Student: The target is the eukaryotic cytochrome c oxidase copper chaperone, or a domain of it: MGSNTSKAVVETAAIPTTGAGGEKPKCKACCACPETKRVRDACIVENGEENCTALIEAHKKCMREAGFQI

The starting binder is a nanobody: EVQLVESGGGLVQPGGSLRLSCTASGMTYSVLSMGWYRQAPGNQRELAATILSSGVLVYADSVKGRFTISRDKNTVYLQMNSLKPEDTAVYYCHLIQGVTRTRVEVYWGQGTQVTVSS

In silico complex, binder last:
Amino acid sequence: MGSNTSKAVVETAAIPTTGAGGEKPKCKACCACPETKRVRDACIVENGEENCTALIEAHKKCMREAGFQI
Amino acid sequence: EVQLVESGGGLVQPGGSLRLSCTASGMTYSVLSMGWYRQAPGNQRELAATILSSGVLVYADSVKGRFTISRDKNTVYLQMNSLKPEDTAVYYCHLIQGVTRTRVEVYWGQGTQVTVSS
């Protein structure tokens, strides 16, 4: 009989690839490191920011490696 | 529907080791990450370790150097060495599947008890 696996659906902010009104996407901090960003955001939504410190730091590390000052 | 099958928990003395396994099936979208969160009695659930689809590894500071996460296809392993009483918790297998650019599905296993006690 059924699984003991539980499911949650989490909506996260889109990573801009095209600006509103047809402008080219701006490659800002909000666009960089989408993998760590999506995983961080999912954790924050489900568990609260205080319980996601490791994922927050992982995203910051990715951003620093990409050349952003954070 | 995604199913997560966990194994490997138990009772161990301080300084001991355990290895957790979690096998996932039923995925219909790309897996973004697999790993474990843990929840000790009276505490909030926190990340212990996760591995992203790119191979990036993320550990909580409290487990760095003692825990090692790895993945083989749809099975993720957590090797836990030098266990301490504060590692006592229910460990939940965790999987994130990317449905759209803005939507993910998060799956939690039933949880496996790890108890570190003399």

How does it sit on the target?

Tutor: Every structure and binding effect here is a computed estimate, untested by experiment. Numbering is sequential along each chain, not an antibody scheme. The binder's CDR3 runs alongside a target strand: its Thr102, Val104 and Val106, with framework Trp108, form backbone hydrogen bonds with target Thr12, Val10, Ala8 and Ser6, respectively. Binder Glu105 makes a salt bridge with target Lys7.

CDR2 meets the target's helices. Binder Leu52 rests on target Glu35 and Thr36, while binder Ser53 and Ser54 hydrogen-bond to that glutamate. In the framework, Tyr37 lies against target Cys43 and Asn47, and Leu47 against target Leu55.

Student: In CDR3, Arg101 only grazes target Thr12, Ile15 and Arg38. Would binding be better or worse with lysine in its place?

Tutor: Neither, it is predicted to be similar. Lysine brushes target Thr12 and Arg38, and binder Gln110 loses contact with target Asn4. Exchanging positive side chains at so loose a contact probably matters little. The starting design remains our baseline, the best so far.

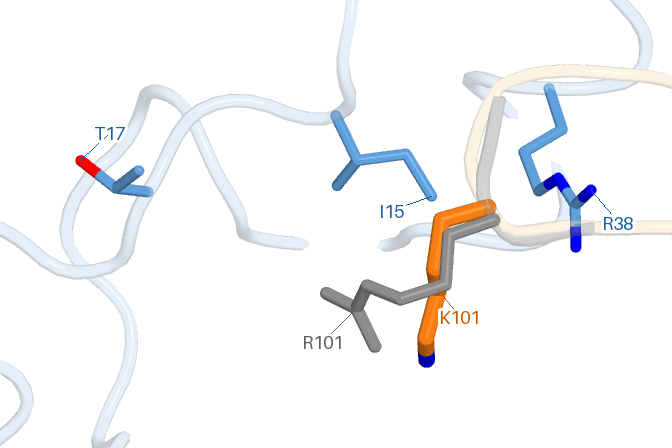
Lysine (orange) in place of binder Arg101 (gray), with target Ile15, Thr17 and Arg38 (blue). The close-ups each come from a single predicted structure, whose polar contacts are dashed; a bond that most other predictions lack is treated as absent in the text.

Student: If we put serine in place of Arg101, giving up the charge, should we expect improvement?

Tutor: No, expect no meaningful difference. Serine lightly touches the same target residues as arginine, plus Ala13, which suggests the charge is dispensable.

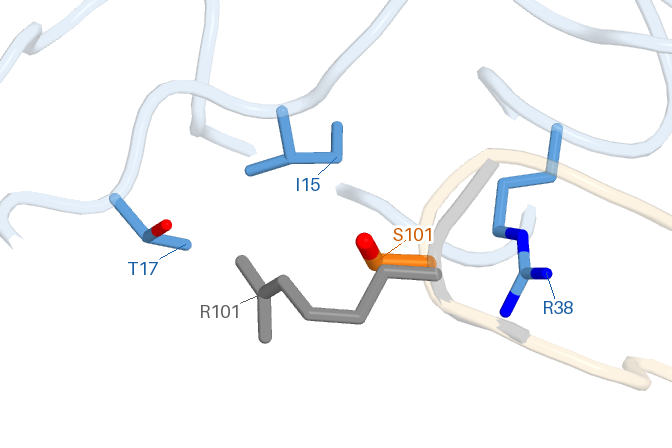
Serine in place of binder Arg101, with target Ile15, Thr17 and Arg38.

Student: Next along CDR3, Thr102 hydrogen-bonds to target Glu11 and Thr12 and rests on Ala14. How does isoleucine in its place affect affinity?

Tutor: The prediction leaves it unchanged. Backbone pairing with target Thr12 survives, though the position's other contacts go, as does binder Tyr37's contact with target Asn47. The backbone may be what counts here.

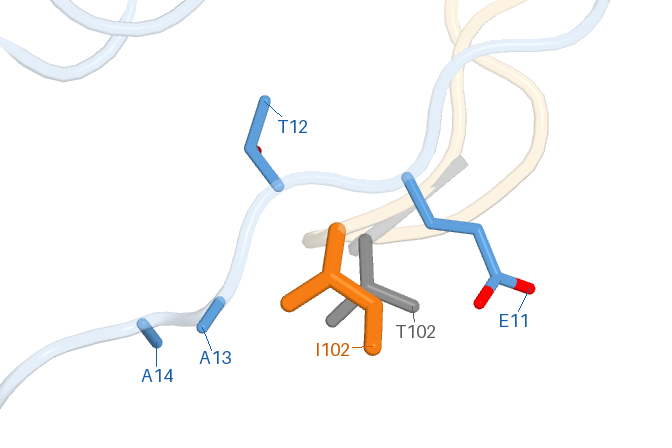
Isoleucine in place of binder Thr102, with target Glu11, Thr12, Ala13 and Ala14.

Student: Would binding be better or worse with valine in place of the binder's loosely engaged Arg101?

Tutor: It should be similar, as modelled. Valine skims target Thr12, Ile15 and Arg38, while binder Tyr37 again leaves target Asn47. A small hydrophobic group apparently finds little to bury itself against.

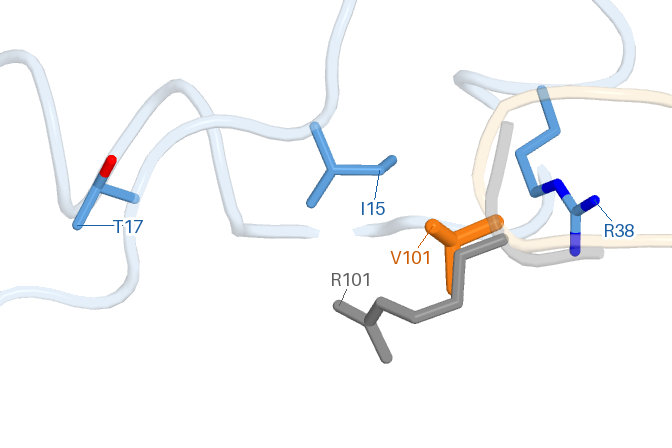
Valine in place of binder Arg101, with target Ile15, Thr17 and Arg38.

Student: Take methionine in place of Arg101, plus tyrosine in place of CDR2's Ser54, which hydrogen-bonds to target Glu35. Should we expect this mutant to improve?

Tutor: No, expect a decline. Tyrosine lies against target Glu35 without serine's hydrogen bonds, and methionine only brushes target Thr12 and Arg38. A bulky ring may fit poorly beside the glutamate, although neither change is tested alone.

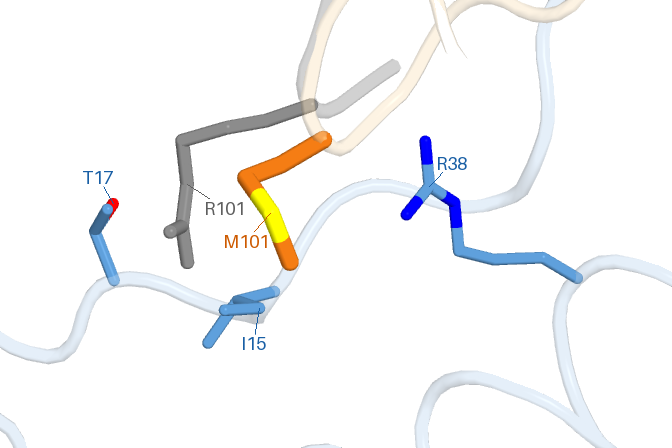
Methionine in place of binder Arg101, with target Ile15, Thr17 and Arg38.

Student: What does threonine in place of binder Arg101, at that same glancing contact, do to affinity?

Tutor: Probably nothing, by the prediction. Threonine keeps the faint contacts with target Thr12, Ile15 and Arg38, as befits a seemingly tolerant position.

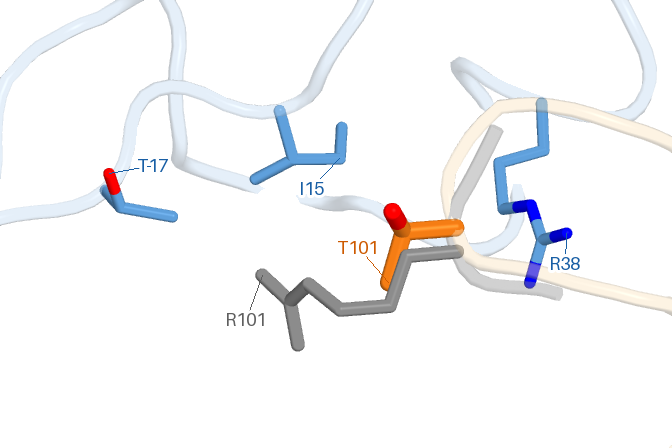
Threonine in place of binder Arg101, with target Ile15, Thr17 and Arg38.

Student: Leu57 in CDR2 has no lasting contact with the target. Is binding better or worse with threonine in its place?

Tutor: Neither, it is expected to be similar. Threonine doesn't engage the target either, so the interface presumably feels little of the added polarity.

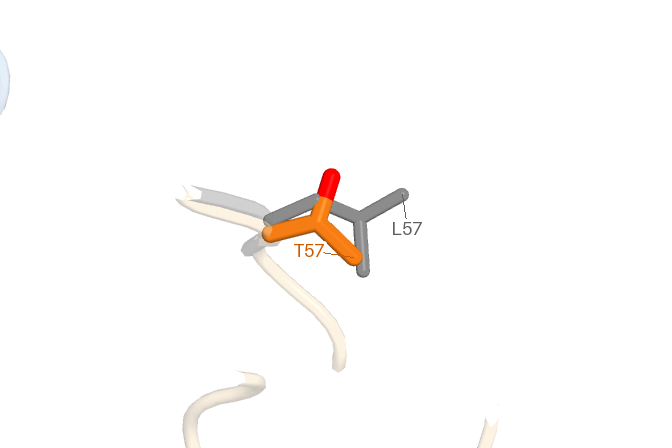
Threonine in place of binder Leu57, with no target residue near enough to draw.

Student: CDR1's Leu32 rests on target Arg38, and CDR3's Tyr107 on target Thr5 and Lys7. Should phenylalanine in place of Leu32, with glutamine in place of Tyr107, improve the binder?

Tutor: No, predicted binding declines. Phenylalanine reaches target Glu35, Arg38 and Val39, but glutamine makes no stable contact. Among other losses, binder Leu4 gives up its backbone hydrogen bond to target Thr5. A looser hold on the strand may outweigh the added helix contact, but the two changes can't be separated.

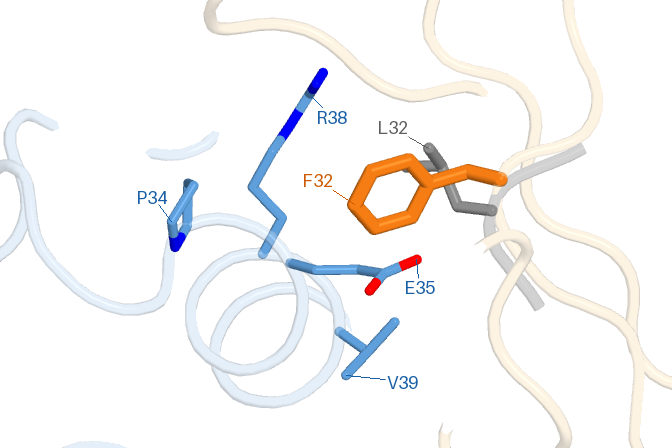
Phenylalanine in place of binder Leu32, with target Pro34, Glu35, Arg38 and Val39.

Student: How does affinity respond to methionine in place of that same Tyr107, with glutamine in place of binder Ser53, which hydrogen-bonds to target Glu35?

Tutor: It is predicted to stay about level. Glutamine retains only the backbone bond to the glutamate, while methionine covers target Thr5 and Lys7 as tyrosine does. A long nonpolar side chain seems able to stand in for the ring.

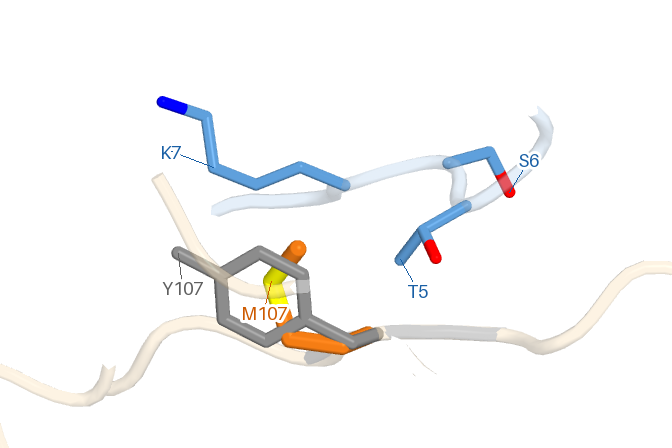
Methionine in place of binder Tyr107, with target Thr5, Ser6 and Lys7.

Student: Gly98 in CDR3 hardly reaches target Arg38. Would the starting design bind better or worse with leucine in its place?

Tutor: Better, in the prediction, so this becomes the baseline. Leucine packs against target Arg38, whose charged tip sits on a hydrocarbon stem. Binder Leu32 gains contact with target Glu35 and Val39, and binder Leu52 with Val39 too, although binder Thr100 loses its backbone bond to Arg38. Supplying a side chain where glycine has none probably seats the loops more snugly on the helix.

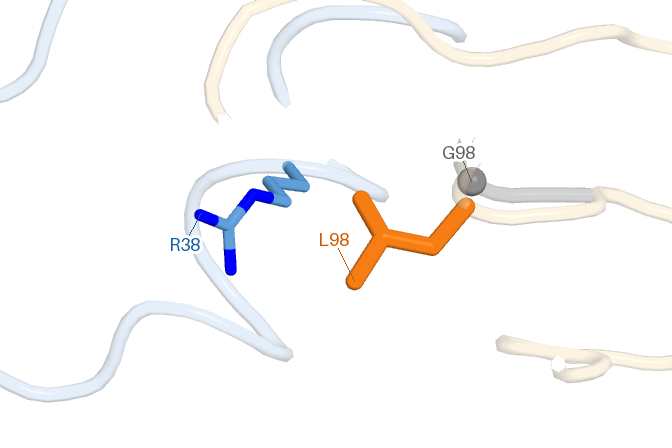
Leucine in place of binder Gly98, with target Arg38.

Student: CDR3's Val104 meets target Val10 through both backbone pairing and packing. If we put methionine in its place, should we expect improvement?

Tutor: Yes, improvement is expected, and methionine joins Leu98 in the baseline. It keeps both interactions with target Val10 and also reaches Arg38 and Ala42. Its longer, flexible side chain appears to bridge the target's strand and helix.

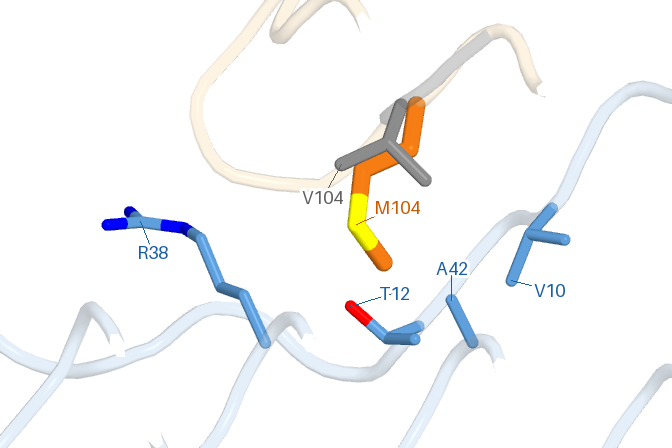
Methionine in place of binder Val104, with target Val10, Thr12, Arg38 and Ala42.

Student: Also in CDR3, His94 grazes target Glu46, while Val106 leans on that glutamate and pairs with target Ala8. How does asparagine in place of His94, with serine in place of Val106, affect affinity?

Tutor: It probably raises it, by the prediction, and both enter the baseline. Serine keeps the backbone pairing and hydrogen-bonds to target Glu46, while asparagine has no persistent target contact. Binder Ser33 now touches target Val39, and the binder's own Glu46 and Leu47 engage target Asn51, the latter backbone to backbone. Binder Leu32, Gln44 and Ile96 lose some packing. A hydroxyl suits a carboxylate, but the gain could come from either change or from the wider resettling.

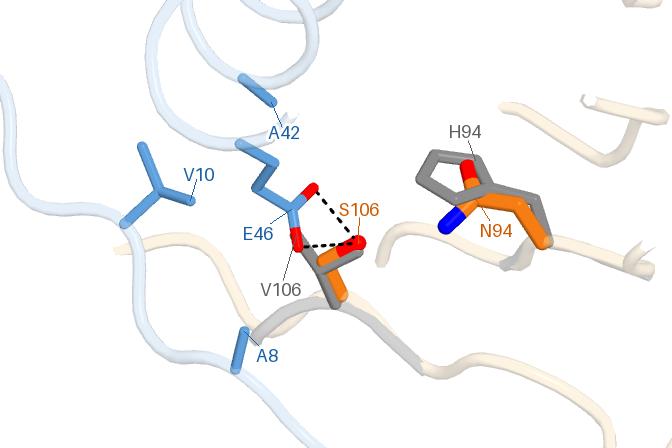
Serine in place of binder Val106 and asparagine in place of His94, with target Ala8, Val10, Ala42 and Glu46.

Student: Would binding be better or worse with threonine in place of binder Leu32, which still rests on target Arg38?

Tutor: Neither, it is computed to be similar, so the baseline stands. Threonine merely skims target Glu35 and Val39, and binder Arg101 loses a backbone bond it now makes to target Arg38. Perhaps binder Leu98 and Met104 cover that arginine well enough.

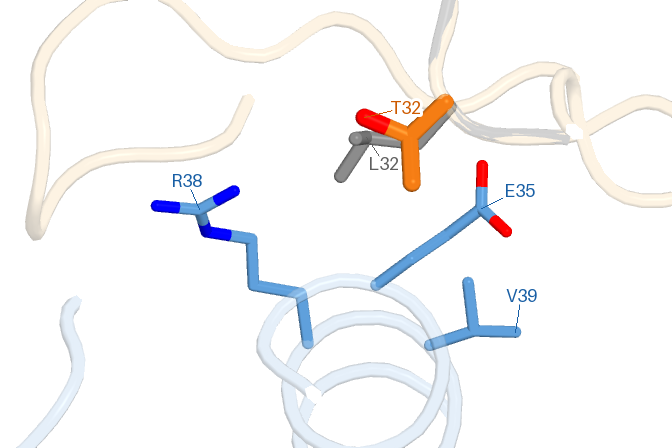
Threonine in place of binder Leu32, with target Glu35, Arg38 and Val39.

Student: In CDR2, Leu52 lies across target Glu35, Thr36 and Val39, and Ser54 hydrogen-bonds to that glutamate. Should we expect improvement from valine in place of Leu52 and aspartate in place of Ser54?

Tutor: No, expect a large decline. The mutant has no reliable modelled position on the target, so its contacts can't be read. Valine may be too short to cover the helix, and aspartate may repel target Glu35, but either explanation is conjecture.

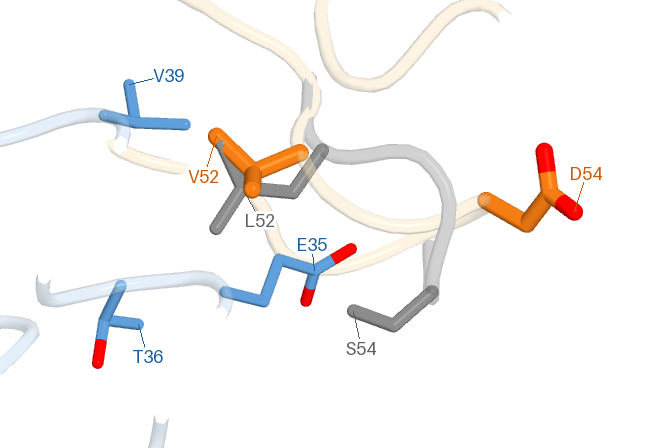
Valine in place of binder Leu52 and aspartate in place of Ser54, laid onto the baseline's pose, with target Glu35, Thr36 and Val39.

Student: Binder Ser54 and Ser106 hydrogen-bond to target Glu35 and Glu46, respectively. What happens to affinity with valine in place of Ser54 and isoleucine in place of Ser106?

Tutor: Little difference is predicted, and neither is kept. Valine rests against target Glu35, but binder positions 53 and 54 both lose their hydrogen bonds to it. Isoleucine keeps the pairing with target Ala8 and packs against Val10, Ala42 and Glu46. Binder Arg45 gains a salt bridge to target Glu46, and binder Ile96 regains target Val39. Gains and losses may cancel.

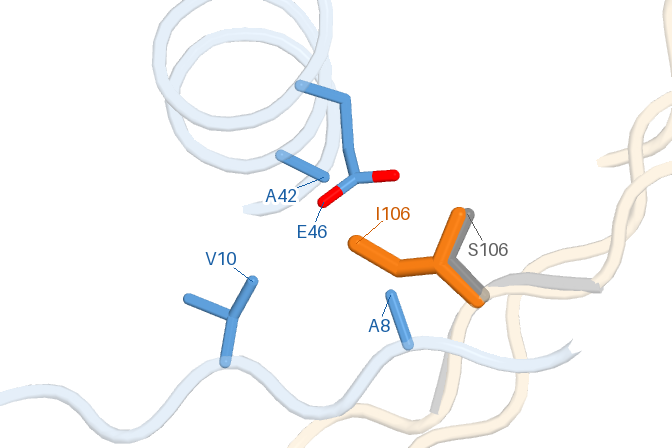
Isoleucine in place of binder Ser106, with target Ala8, Val10, Ala42 and Glu46.

Student: CDR1's Ser33 touches target Val39, and binder Arg101 now hydrogen-bonds to target Ile15 and Arg38. Is binding better or worse with alanine in place of Ser33 and serine in place of Arg101?

Tutor: Neither, as modelled. Alanine still touches target Val39, and serine keeps the backbone bond to target Arg38. The lost bond to the target's Ile15 backbone seems to contribute little.

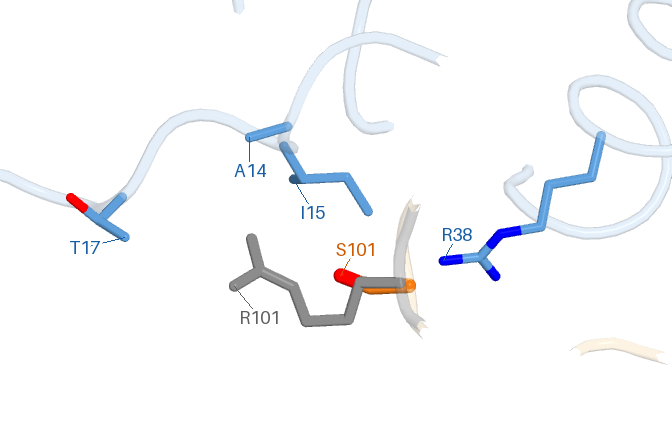
Serine in place of binder Arg101, with target Ala14, Ile15, Thr17 and Arg38.

Student: Binder Ser53 bonds to target Glu35 through both backbone and side chain. Should glutamate in its place bring improvement?

Tutor: No, expect no meaningful difference. The backbone bond persists, but the side-chain bond goes and two negative charges sit close together. The contacts don't explain why this is tolerated.

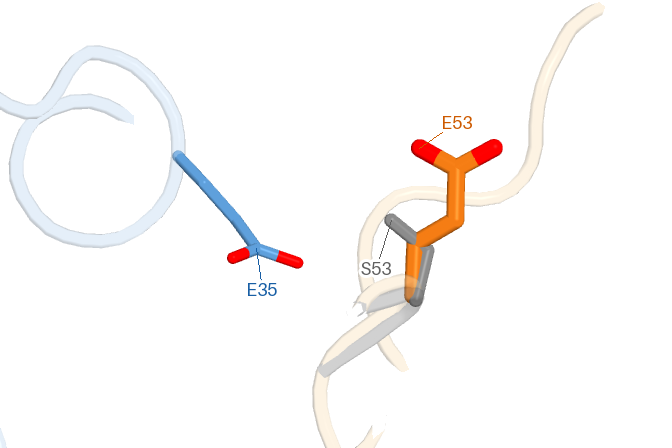
Glutamate in place of binder Ser53, with target Glu35.

Student: Binder Leu52 covers target Glu35, Thr36 and Val39, while CDR3's Ile96 just brushes target Val39 and Ala42. How does tyrosine in place of Leu52, with tryptophan in place of Ile96, affect affinity?

Tutor: It is predicted to lower it sharply. No dependable bound arrangement emerges. Two large rings may crowd the helix, though either alone could be responsible.

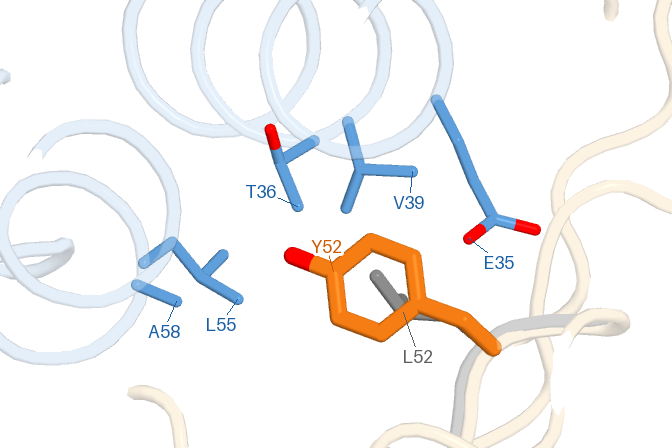
Tyrosine in place of binder Leu52, with target Glu35, Thr36, Val39, Leu55 and Ala58.

Student: Which design comes out best overall?

Tutor: The one carrying Asn94, Leu98, Met104 and Ser106. It is predicted to bind far better than the start, with a confidently modelled interface: EVQLVESGGGLVQPGGSLRLSCTASGMTYSVLSMGWYRQAPGNQRELAATILSSGVLVYADSVKGRFTISRDKNTVYLQMNSLKPEDTAVYYCNLIQLVTRTRMESYWGQGTQVTVSS

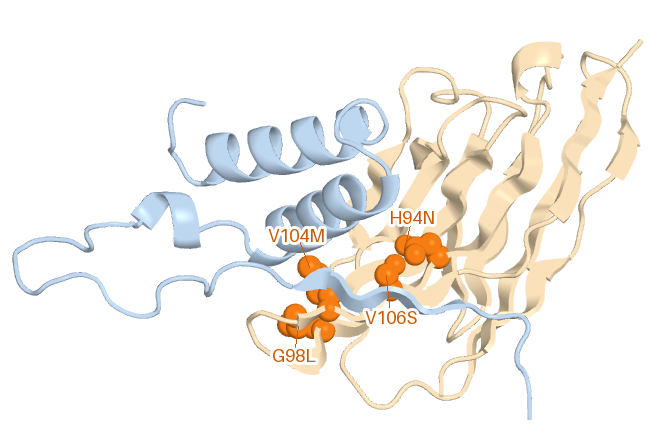
The final complex, with the target pale blue, the binder pale orange and the side chains that differ from the start as orange spheres.

Student: So what does this target want from a binder?

Tutor: The predictions favor backbone pairing along the target's strand through binder positions 102, 104, 106 and 108, combined with nonpolar side chains that reach its helix. The clearest gains are leucine at 98, against target Arg38, and methionine at 104, spanning target Val10, Arg38 and Ala42. Asparagine at 94 and serine at 106 are favored as a pair, though isoleucine at 106 appears workable too.

They also favor keeping binder Leu52, a small uncharged residue at 54 beside target Glu35, and tyrosine or methionine at 107 over target Thr5 and Lys7. Binder positions 53, 57 and 101 look tolerant but offer no gain.

The combinations to avoid in the binder are valine at 52 with aspartate at 54, tyrosine at 52 with tryptophan at 96 and, less severely, tyrosine at 54 with methionine at 101, or phenylalanine at 32 with glutamine at 107. Since these come in pairs, blame on any single residue remains an inference.